# Editing a nanobody against an LprI family protein

The target was a lysozyme inhibitor LprI family protein from Undibacterium, possibly a single domain of it, and the binder was a 115-residue nanobody. Nothing was measured at the bench: the structures were computed, and each outcome was judged from the predicted interface.

Target sequence: MKSVHIAILALFYTLATTAAQAEIVCANINTPQEEARCMAGEVDKANKKLSSYLQAAKSRLQQEDDNKLDLDATQRAWENYRSAHCDDVYTYWASGSIRYRQSAQCQLDLTLTRTRDVWQAYLTFADSTPALLPAP

Starting design: QVQLQESGGGLVQPGGSLRLSCAASGSISKFLQVGWYRQPPGKQREWVATIYRYVPNLYADSVKGRFAISRDNAKNTVYLQMNDLKPEDTAVYYCNAKENDVESWGQGTQVTVSS

Modelled complex:
């Protein structure tokens, strides 16, 4: 009887994940003024998107006969928080030229997060019903 | 284009203060940026300060801590508060507004700081 050696080839899949590196907005800008303008444009786009998602949330809630939510009051409180926190970021970087970019990035990141929070809270459903707007 | 009109210039002693105004013919809140520039006698126009939507105001090094730019959307006006004025601040001051590819300039207001 010849012994048959079964070689178990363990196929190790090395998953070469190309980590999608988040693109740094407003890269390769030569002057602080051009960088600030570019950053202001990105924040403006994010605020326009937030405004459209807030309007959709208000429209959904106004279809309720007894809507008691004041999303405008909540949004004012959030805007005050964003301002205070991003001012703290600016102050934290006090002597560095990077403080302007860090404060502007703070504005952008908080606005994108707020849009996701509004979407999650008001534009989705607990079941499999499709959301009223795409995930931001 | 929007029409811009500067005002508030004048003669002031060193250490004094002035507030410049830039009034817009349309809603100033729609502009991504509004800035102040100045042209000293015999020199090229130079940037002074810019107010942006949503991001920190930016200042030229020569005016940091002395000048403050602000906006009043209800009055469609941008201000330049100038404190601790120096003879080197003597110039014609211009307001500039930008939205996308559209740029508008005011006609300027004279500021003279003399001892």
């Amino acid at each position: 009887m010849k012994s048959v050696h079964i070689a178990i080839l363990a196929l190790f899949y090395t998953l070469a994940t190309t980590a999608a590196q988040a693109e740094i907005v407003c890269a390769n800008i030569n002057t602080p003024q051009e960088e600030a303008r570019c950053m202001a444009g990105e924040v403006d786009k994010a605020n326009k998107k937030l405004s459209s998602y807030l309007q959709a949330a208000k429209s959904r809630l106004q279809q309720e006969d007894d809507n008691k939510l004041d999303l405008d009051a909540t949004q004012r409180a959030w805007e005050n928080y964003r301002s205070a926190h991003c001012d703290d970021v600016y102050t934290y970087w006090a002597s560095g030229s990077i403080r302007y970019r860090q404060s502007a990035q703070c504005q952008l990141d908080l606005t994108l997060t707020r849009t996701r929070d509004v979407w999650q809270a008001y534009l989705t459903f607990a079941d499999s019903t499709p959301a009223l707007l795409p995930a931001p | 284009q929007v029409q811009l009109q500067e005002s508030g210039g004048g003669l002031v002693q060193p250490g004094g203060s002035l507030r410049l105004s830039c009034a817009a013919s349309g809603s100033i809140s729609k502009f991504l940026q509004v800035g102040w520039y100045r042209q000293p006698p015999g020199k090229q126009r130079e940037w002074v300060a810019t107010i942006y939507r949503y991001v920190p105001n930016l200042y030229a090094d020569s005016v940091k801590g002395r000048f403050a730019i602000s906006r009043d959307n209800a009055k469609n006006t941008v201000y330049l508060q100038m404190n601790d004025l120096k003879p080197e601040d003597t110039a014609v001051y211009y307001c500039n507004a930008k939205e996308n590819d559209v740029e508008s300039w005011g006609q300027g207001t004279q500021v003279t700081v003399s001892s």

Residues are numbered sequentially along each chain, not by an antibody scheme. The starting design leaned on a helical face of the target through CDR2, the second of its three binding loops. Binder Tyr52 lay against target Ala40, binder Tyr54 against target Val43, binder Pro56 against target Tyr100, and binder Leu58 against target Gln33. All edits were to the binder, and each variant was built from, and compared with, the best design so far.

1. Gln33Met in CDR1 was combined with Tyr52Trp, Pro56Leu and Leu58Met in CDR2. Binder Gln33 had no consistent partner, while the other three touched target Ala40, Tyr100 and Gln33, respectively. The variant came out behind in the prediction. It could not be placed reliably on the target. Changing most of a small interface at once may have unsettled it, but no single edit could be blamed.

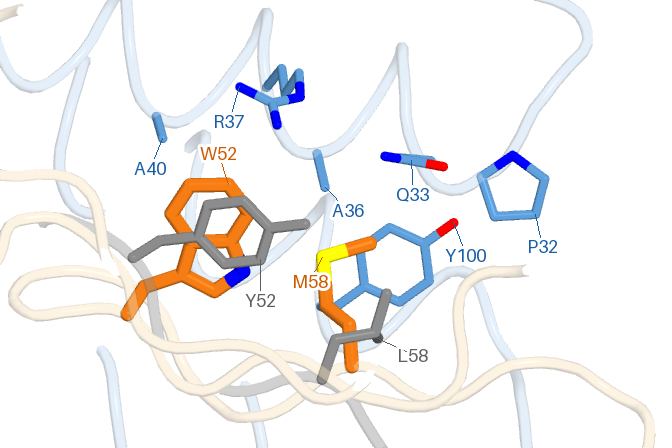
Tyr52Trp and Leu58Met near target Pro32, Gln33, Ala40 and Tyr100, with old side chains gray, new ones orange and target residues blue. Dashes in these pictures mark polar contacts in a single prediction; the text follows the consensus of the predictions, so the two can differ.

2. Val55Leu lengthened a CDR2 side chain that only grazed target Ala36, Met39, Ala40 and Ala104. Predicted binding was essentially unchanged, and the starting design stayed. The variant's position was too uncertain to show whether leucine reached anything new.

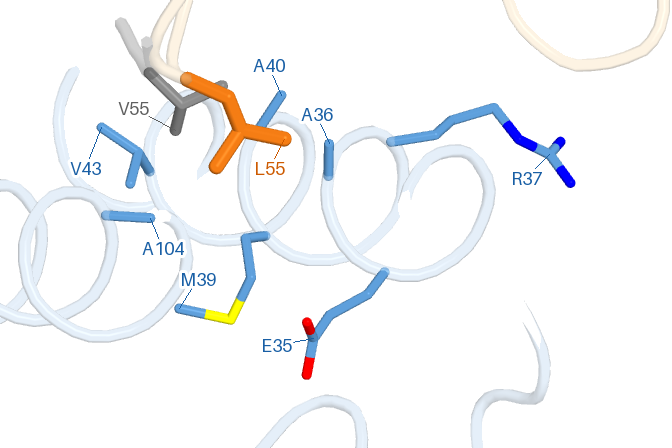
Val55Leu, laid onto the earlier design's pose, near target Ala36, Met39, Ala40 and Ala104.

3. Leu32Ser put a small polar residue in place of a CDR1 leucine that had no lasting contact with the target. Predicted affinity fell. No dependable binding arrangement emerged, and the starting contacts did not explain the loss.

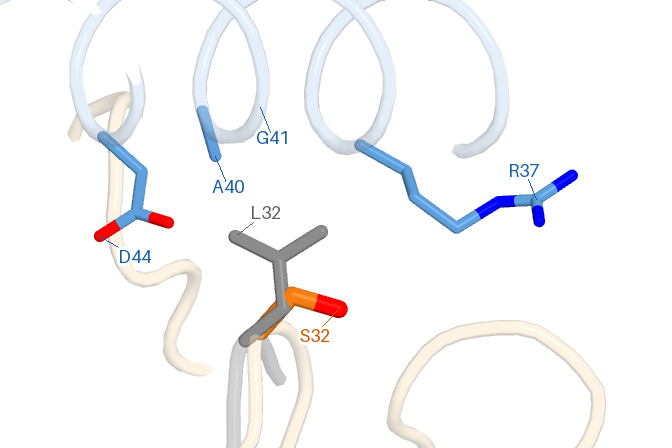
Leu32Ser, laid onto the earlier design's pose, near target Arg37, Ala40, Gly41 and Asp44.

4. Asn57Asp and Leu58Met in CDR2 came with Lys98Asp and Asn100Asp in CDR3. Of the old residues, only Leu58 had a steady partner, target Gln33. Predicted binding improved, and all four edits were carried forward. Binder Asp98 and Asp100 formed salt bridges with target Arg37 and Lys48, respectively. The methionine rested against target Pro32 and Tyr100, and binder Asp57 brushed the latter. In the binder's framework, Tyr37 gained a hydrogen bond to target Gln33. Placing acids opposite basic residues plausibly helped, as might the longer reach of methionine, but this variant could not separate their contributions.

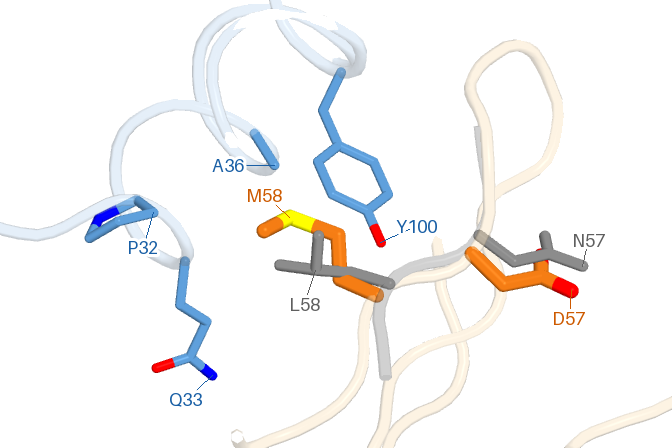
Leu58Met and Asn57Asp with target Pro32, Gln33, Ala36 and Tyr100.

5. Leu32Met, Tyr52Trp, Arg53Lys and Tyr54Thr were made together. In the best design so far, binder Leu32 covered target Ala40, Gly41 and Asp44, and binder Tyr52 covered target Ala36, Arg37 and Ala40. Binder Arg53 just reached target Asp44, while binder Tyr54 met target Val43, Asp44 and Asn47. The prediction came out about level, and the edits were not kept. Methionine retained leucine's partners, tryptophan shifted toward target Gln33, and threonine hydrogen-bonded to the backbone of target Ala40. Lysine formed a salt bridge with target Asp44 but sat near the similarly charged target Lys48, and binder Gln33 lost touch with target Arg37. Gains and losses may have cancelled.

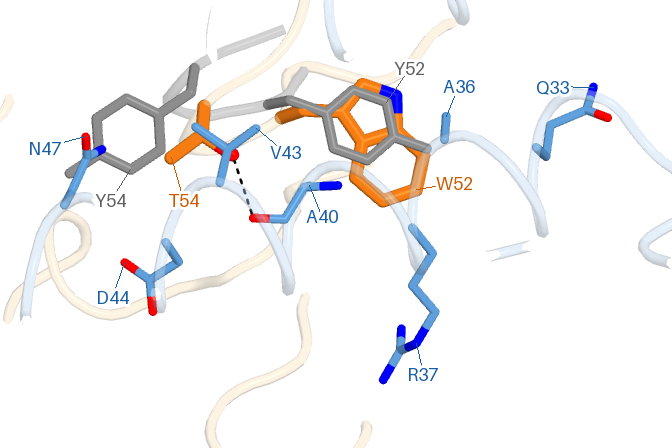
Tyr54Thr and Tyr52Trp with target Gln33, Ala36, Arg37, Ala40, Val43 and Asp44.

6. Leu32Asp, Val55Ser, Asp98Asn and Asp100Asn spanned all three loops. The leucine had lain on target Ala40, Gly41 and Asp44, the valine on target Ala40 and Ala104, and the aspartates had paired with target Arg37 and Lys48. Predicted affinity fell sharply, and the binder had no well-defined placement. Neutralizing two salt bridges, removing nonpolar surface and putting an acid near target Asp44 could each have contributed.

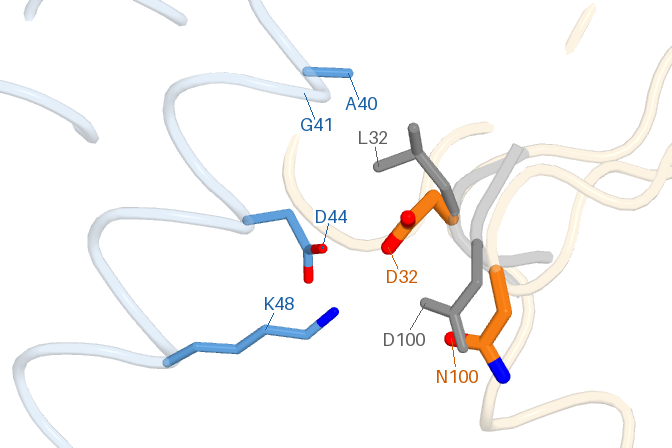
Leu32Asp and Asp100Asn, laid onto the earlier design's pose, near target Ala40, Gly41, Asp44 and Lys48.

7. Tyr54Lys replaced a residue whose ring lay across target Val43, Asp44 and Asn47 and whose backbone hydrogen-bonded to target Gln107. Predicted binding was reduced. The modelled complex was too uncertain to assign new contacts. A flexible, charged chain probably made a poor substitute for the broad ring, even with an acidic target residue nearby.

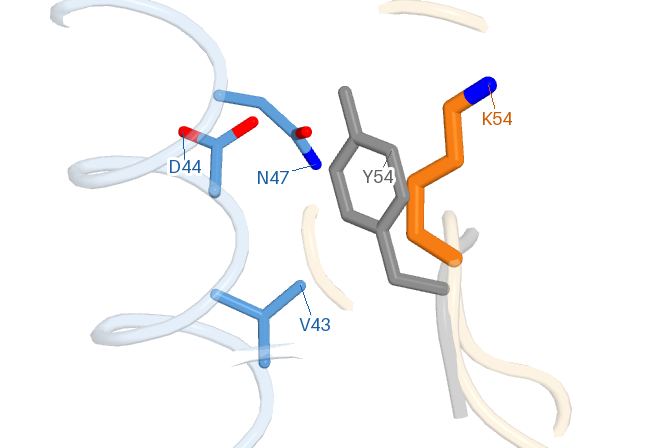
Tyr54Lys with target Val43, Asp44 and Asn47.

8. Tyr52Leu put a smaller, purely nonpolar side chain where tyrosine had touched target Ala36, Arg37 and Ala40. This variant came out far ahead in the prediction and became the best design so far. Leucine still met target Ala36 and Arg37, while binder Tyr54 gained contact with target Ala40 and a hydrogen bond to target Asp44. Binder Tyr37 lost its hydrogen bond to target Gln33, and binder Val55 and Pro56 drew away from target Ala40 and Ser103, respectively. Shedding the polar hydroxyl may have let the loop settle better against the helix.

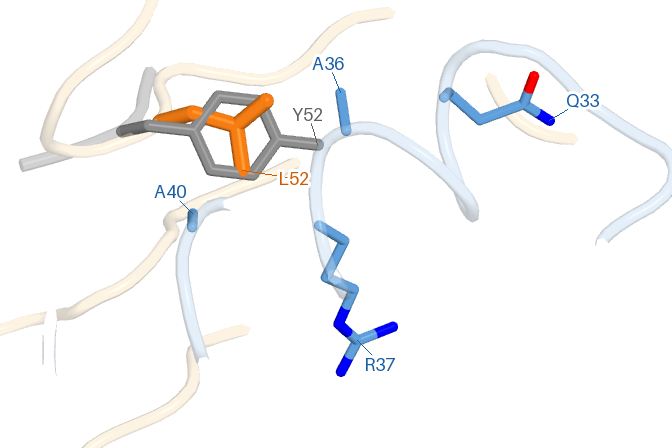
Tyr52Leu with target Gln33, Ala36, Arg37 and Ala40.

9. Arg53Ser and Tyr54Asp were combined with Asp98Lys and Glu103Pro. The arginine had formed a salt bridge with target Asp44, and both CDR3 acids with target Arg37. The tyrosine had contacted target Ala40, Val43, Asp44, Asn47 and Gln107. Predicted binding was greatly reduced, with no trustworthy pose to inspect. Repulsion near target Asp44 and Arg37 was a plausible cause, as were the lost ring and proline's constraint on the backbone.

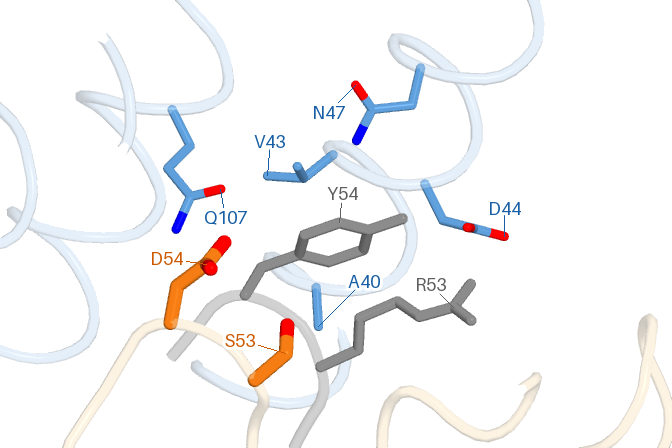
Tyr54Asp and Arg53Ser, laid onto the earlier design's pose, near target Ala40, Val43, Asp44, Asn47 and Gln107.

10. Leu52Arg introduced a long, positive side chain where leucine sat against target Ala36 and Arg37. Predicted affinity fell steeply, and the binder's position became uncertain. Alanine offers a charge no partner, and the target's arginine would likely repel another.

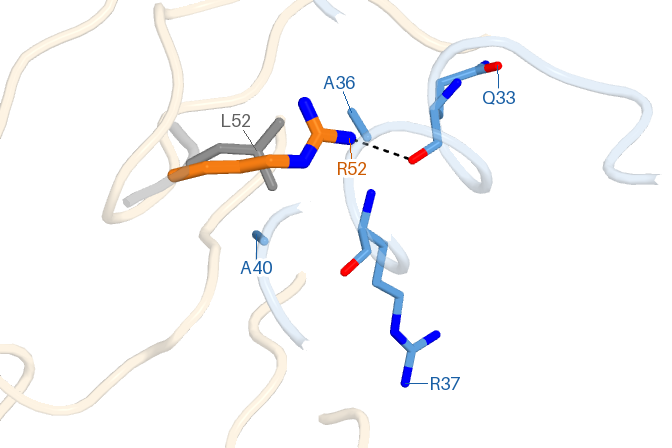
Leu52Arg with target Gln33, Ala36, Arg37 and Ala40.

11. Asp98Glu added a methylene group to a CDR3 acid paired with target Arg37. Predicted affinity held about steady, so aspartate stayed. Glutamate made the same salt bridge, suggesting that either length could deliver the charge.

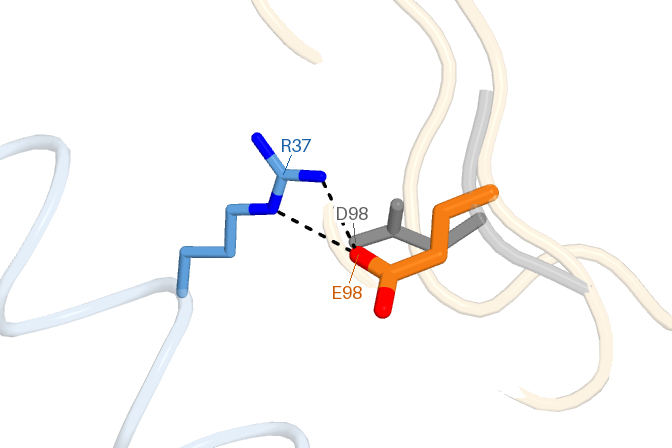
Asp98Glu with target Arg37.

12. Leu52Phe placed an aromatic ring where leucine touched target Ala36 and Arg37. The two designs were roughly even in the prediction, and leucine was retained. Phenylalanine kept both partners, while binder Val55 traded target Ala104 for target Tyr100 and binder Met58 lost target Ala36. Since a ring was tolerated, tyrosine's disadvantage here probably came from its hydroxyl more than its bulk.

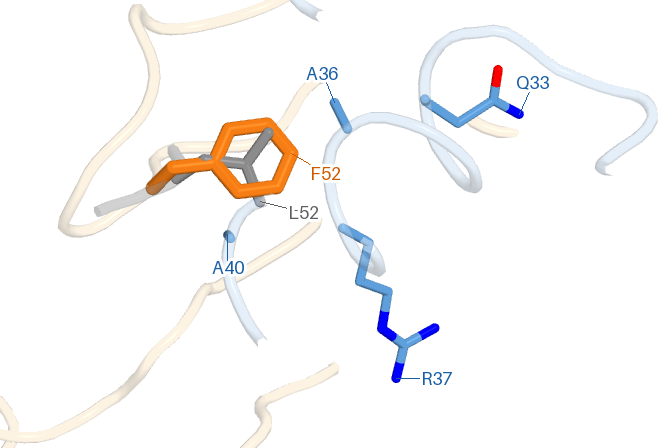
Leu52Phe with target Gln33, Ala36, Arg37 and Ala40.

13. Asp57Asn restored the starting residue at a position in only glancing contact with target Tyr100. Predicted binding was effectively unchanged, and aspartate remained. Asparagine hydrogen-bonded to target Tyr100 through its own backbone, and the charge on this side chain appeared to matter little.

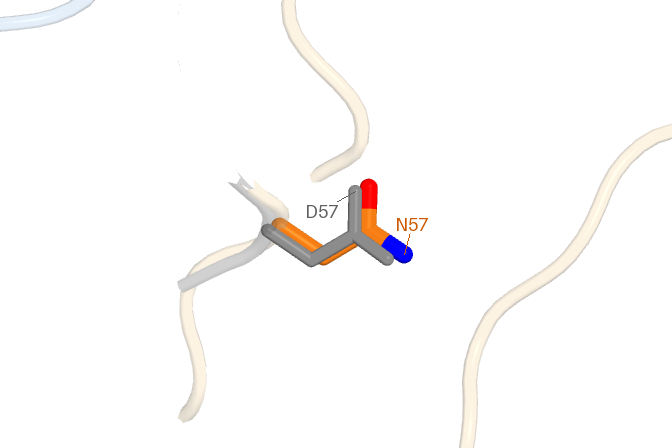
Asp57Asn, with no target residue close enough to be drawn.

14. Met58Leu restored the starting residue where methionine lay among target Pro32, Gln33, Ala36 and Tyr100. The variant came out far behind in the prediction. Leucine kept all those partners except target Gln33, and binder Val55 lost target Ala104. These modest changes did not fully explain so large a drop, though unbranched, flexible methionine may fit the site more closely. The result suggested that Leu58Met had contributed to the gain in variant 4.

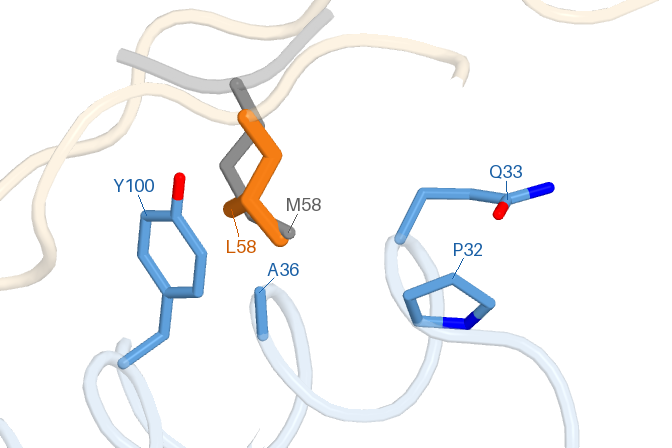
Met58Leu with target Pro32, Gln33, Ala36 and Tyr100.

15. Val55Leu was tried again, now with the valine resting on target Ala104. Predicted affinity rose, and the edit was kept. Leucine reached target Ala36 and Ser103 as well as Ala104. The same edit had made little difference in variant 2, so the intervening changes may have positioned the loop where an extra carbon could fill a gap.

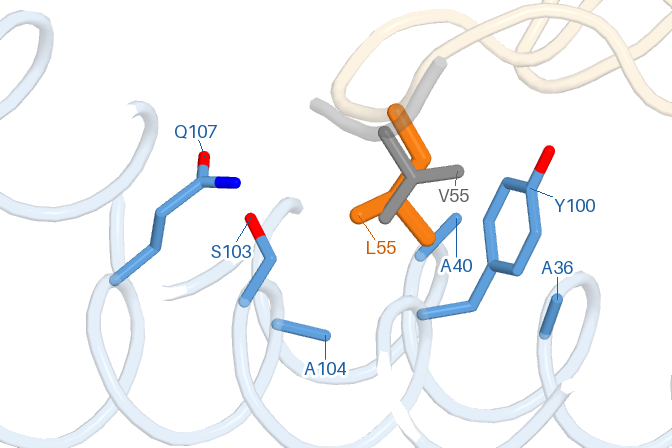
Val55Leu with target Ala36, Ala40, Tyr100, Ser103, Ala104 and Gln107.

The best design overall was variant 15, carrying Tyr52Leu, Val55Leu, Asn57Asp, Leu58Met, Lys98Asp and Asn100Asp. It came out far ahead of the start in the prediction, and its interface was modelled with confidence.

Final design: QVQLQESGGGLVQPGGSLRLSCAASGSISKFLQVGWYRQPPGKQREWVATILRYLPDMYADSVKGRFAISRDNAKNTVYLQMNDLKPEDTAVYYCNADEDDVESWGQGTQVTVSS

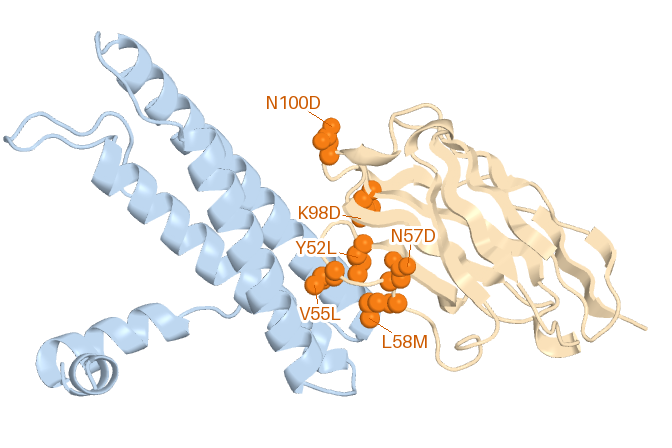
The whole final complex, with the target pale blue, the binder pale orange and side chains that differ from the start as orange spheres.

Against this target, the predictions favor a nonpolar CDR2 surface flanked by complementary charges. Single edits gave the clearest guidance on the binder: leucine or phenylalanine at 52 against target Ala36 and Arg37, tyrosine over lysine at 54 across target Ala40, Val43 and Asp44, and methionine at 58 among target Pro32, Gln33, Ala36 and Tyr100. With those in place, leucine at 55 is favored for reaching target Ala36, Ser103 and Ala104. Binder Leu32, over target Ala40 and Gly41, also appears worth keeping nonpolar.

The modelled salt bridges favor acids at binder 98 and 103 facing target Arg37, an acid at binder 100 facing target Lys48, and a basic residue at binder 53 facing target Asp44. That evidence is less direct, because these charges were only ever changed alongside other edits. The predictions argue against tyrosine or arginine at binder 52, leucine at 58 and serine at 32, and more tentatively against neutralizing or reversing the paired charges.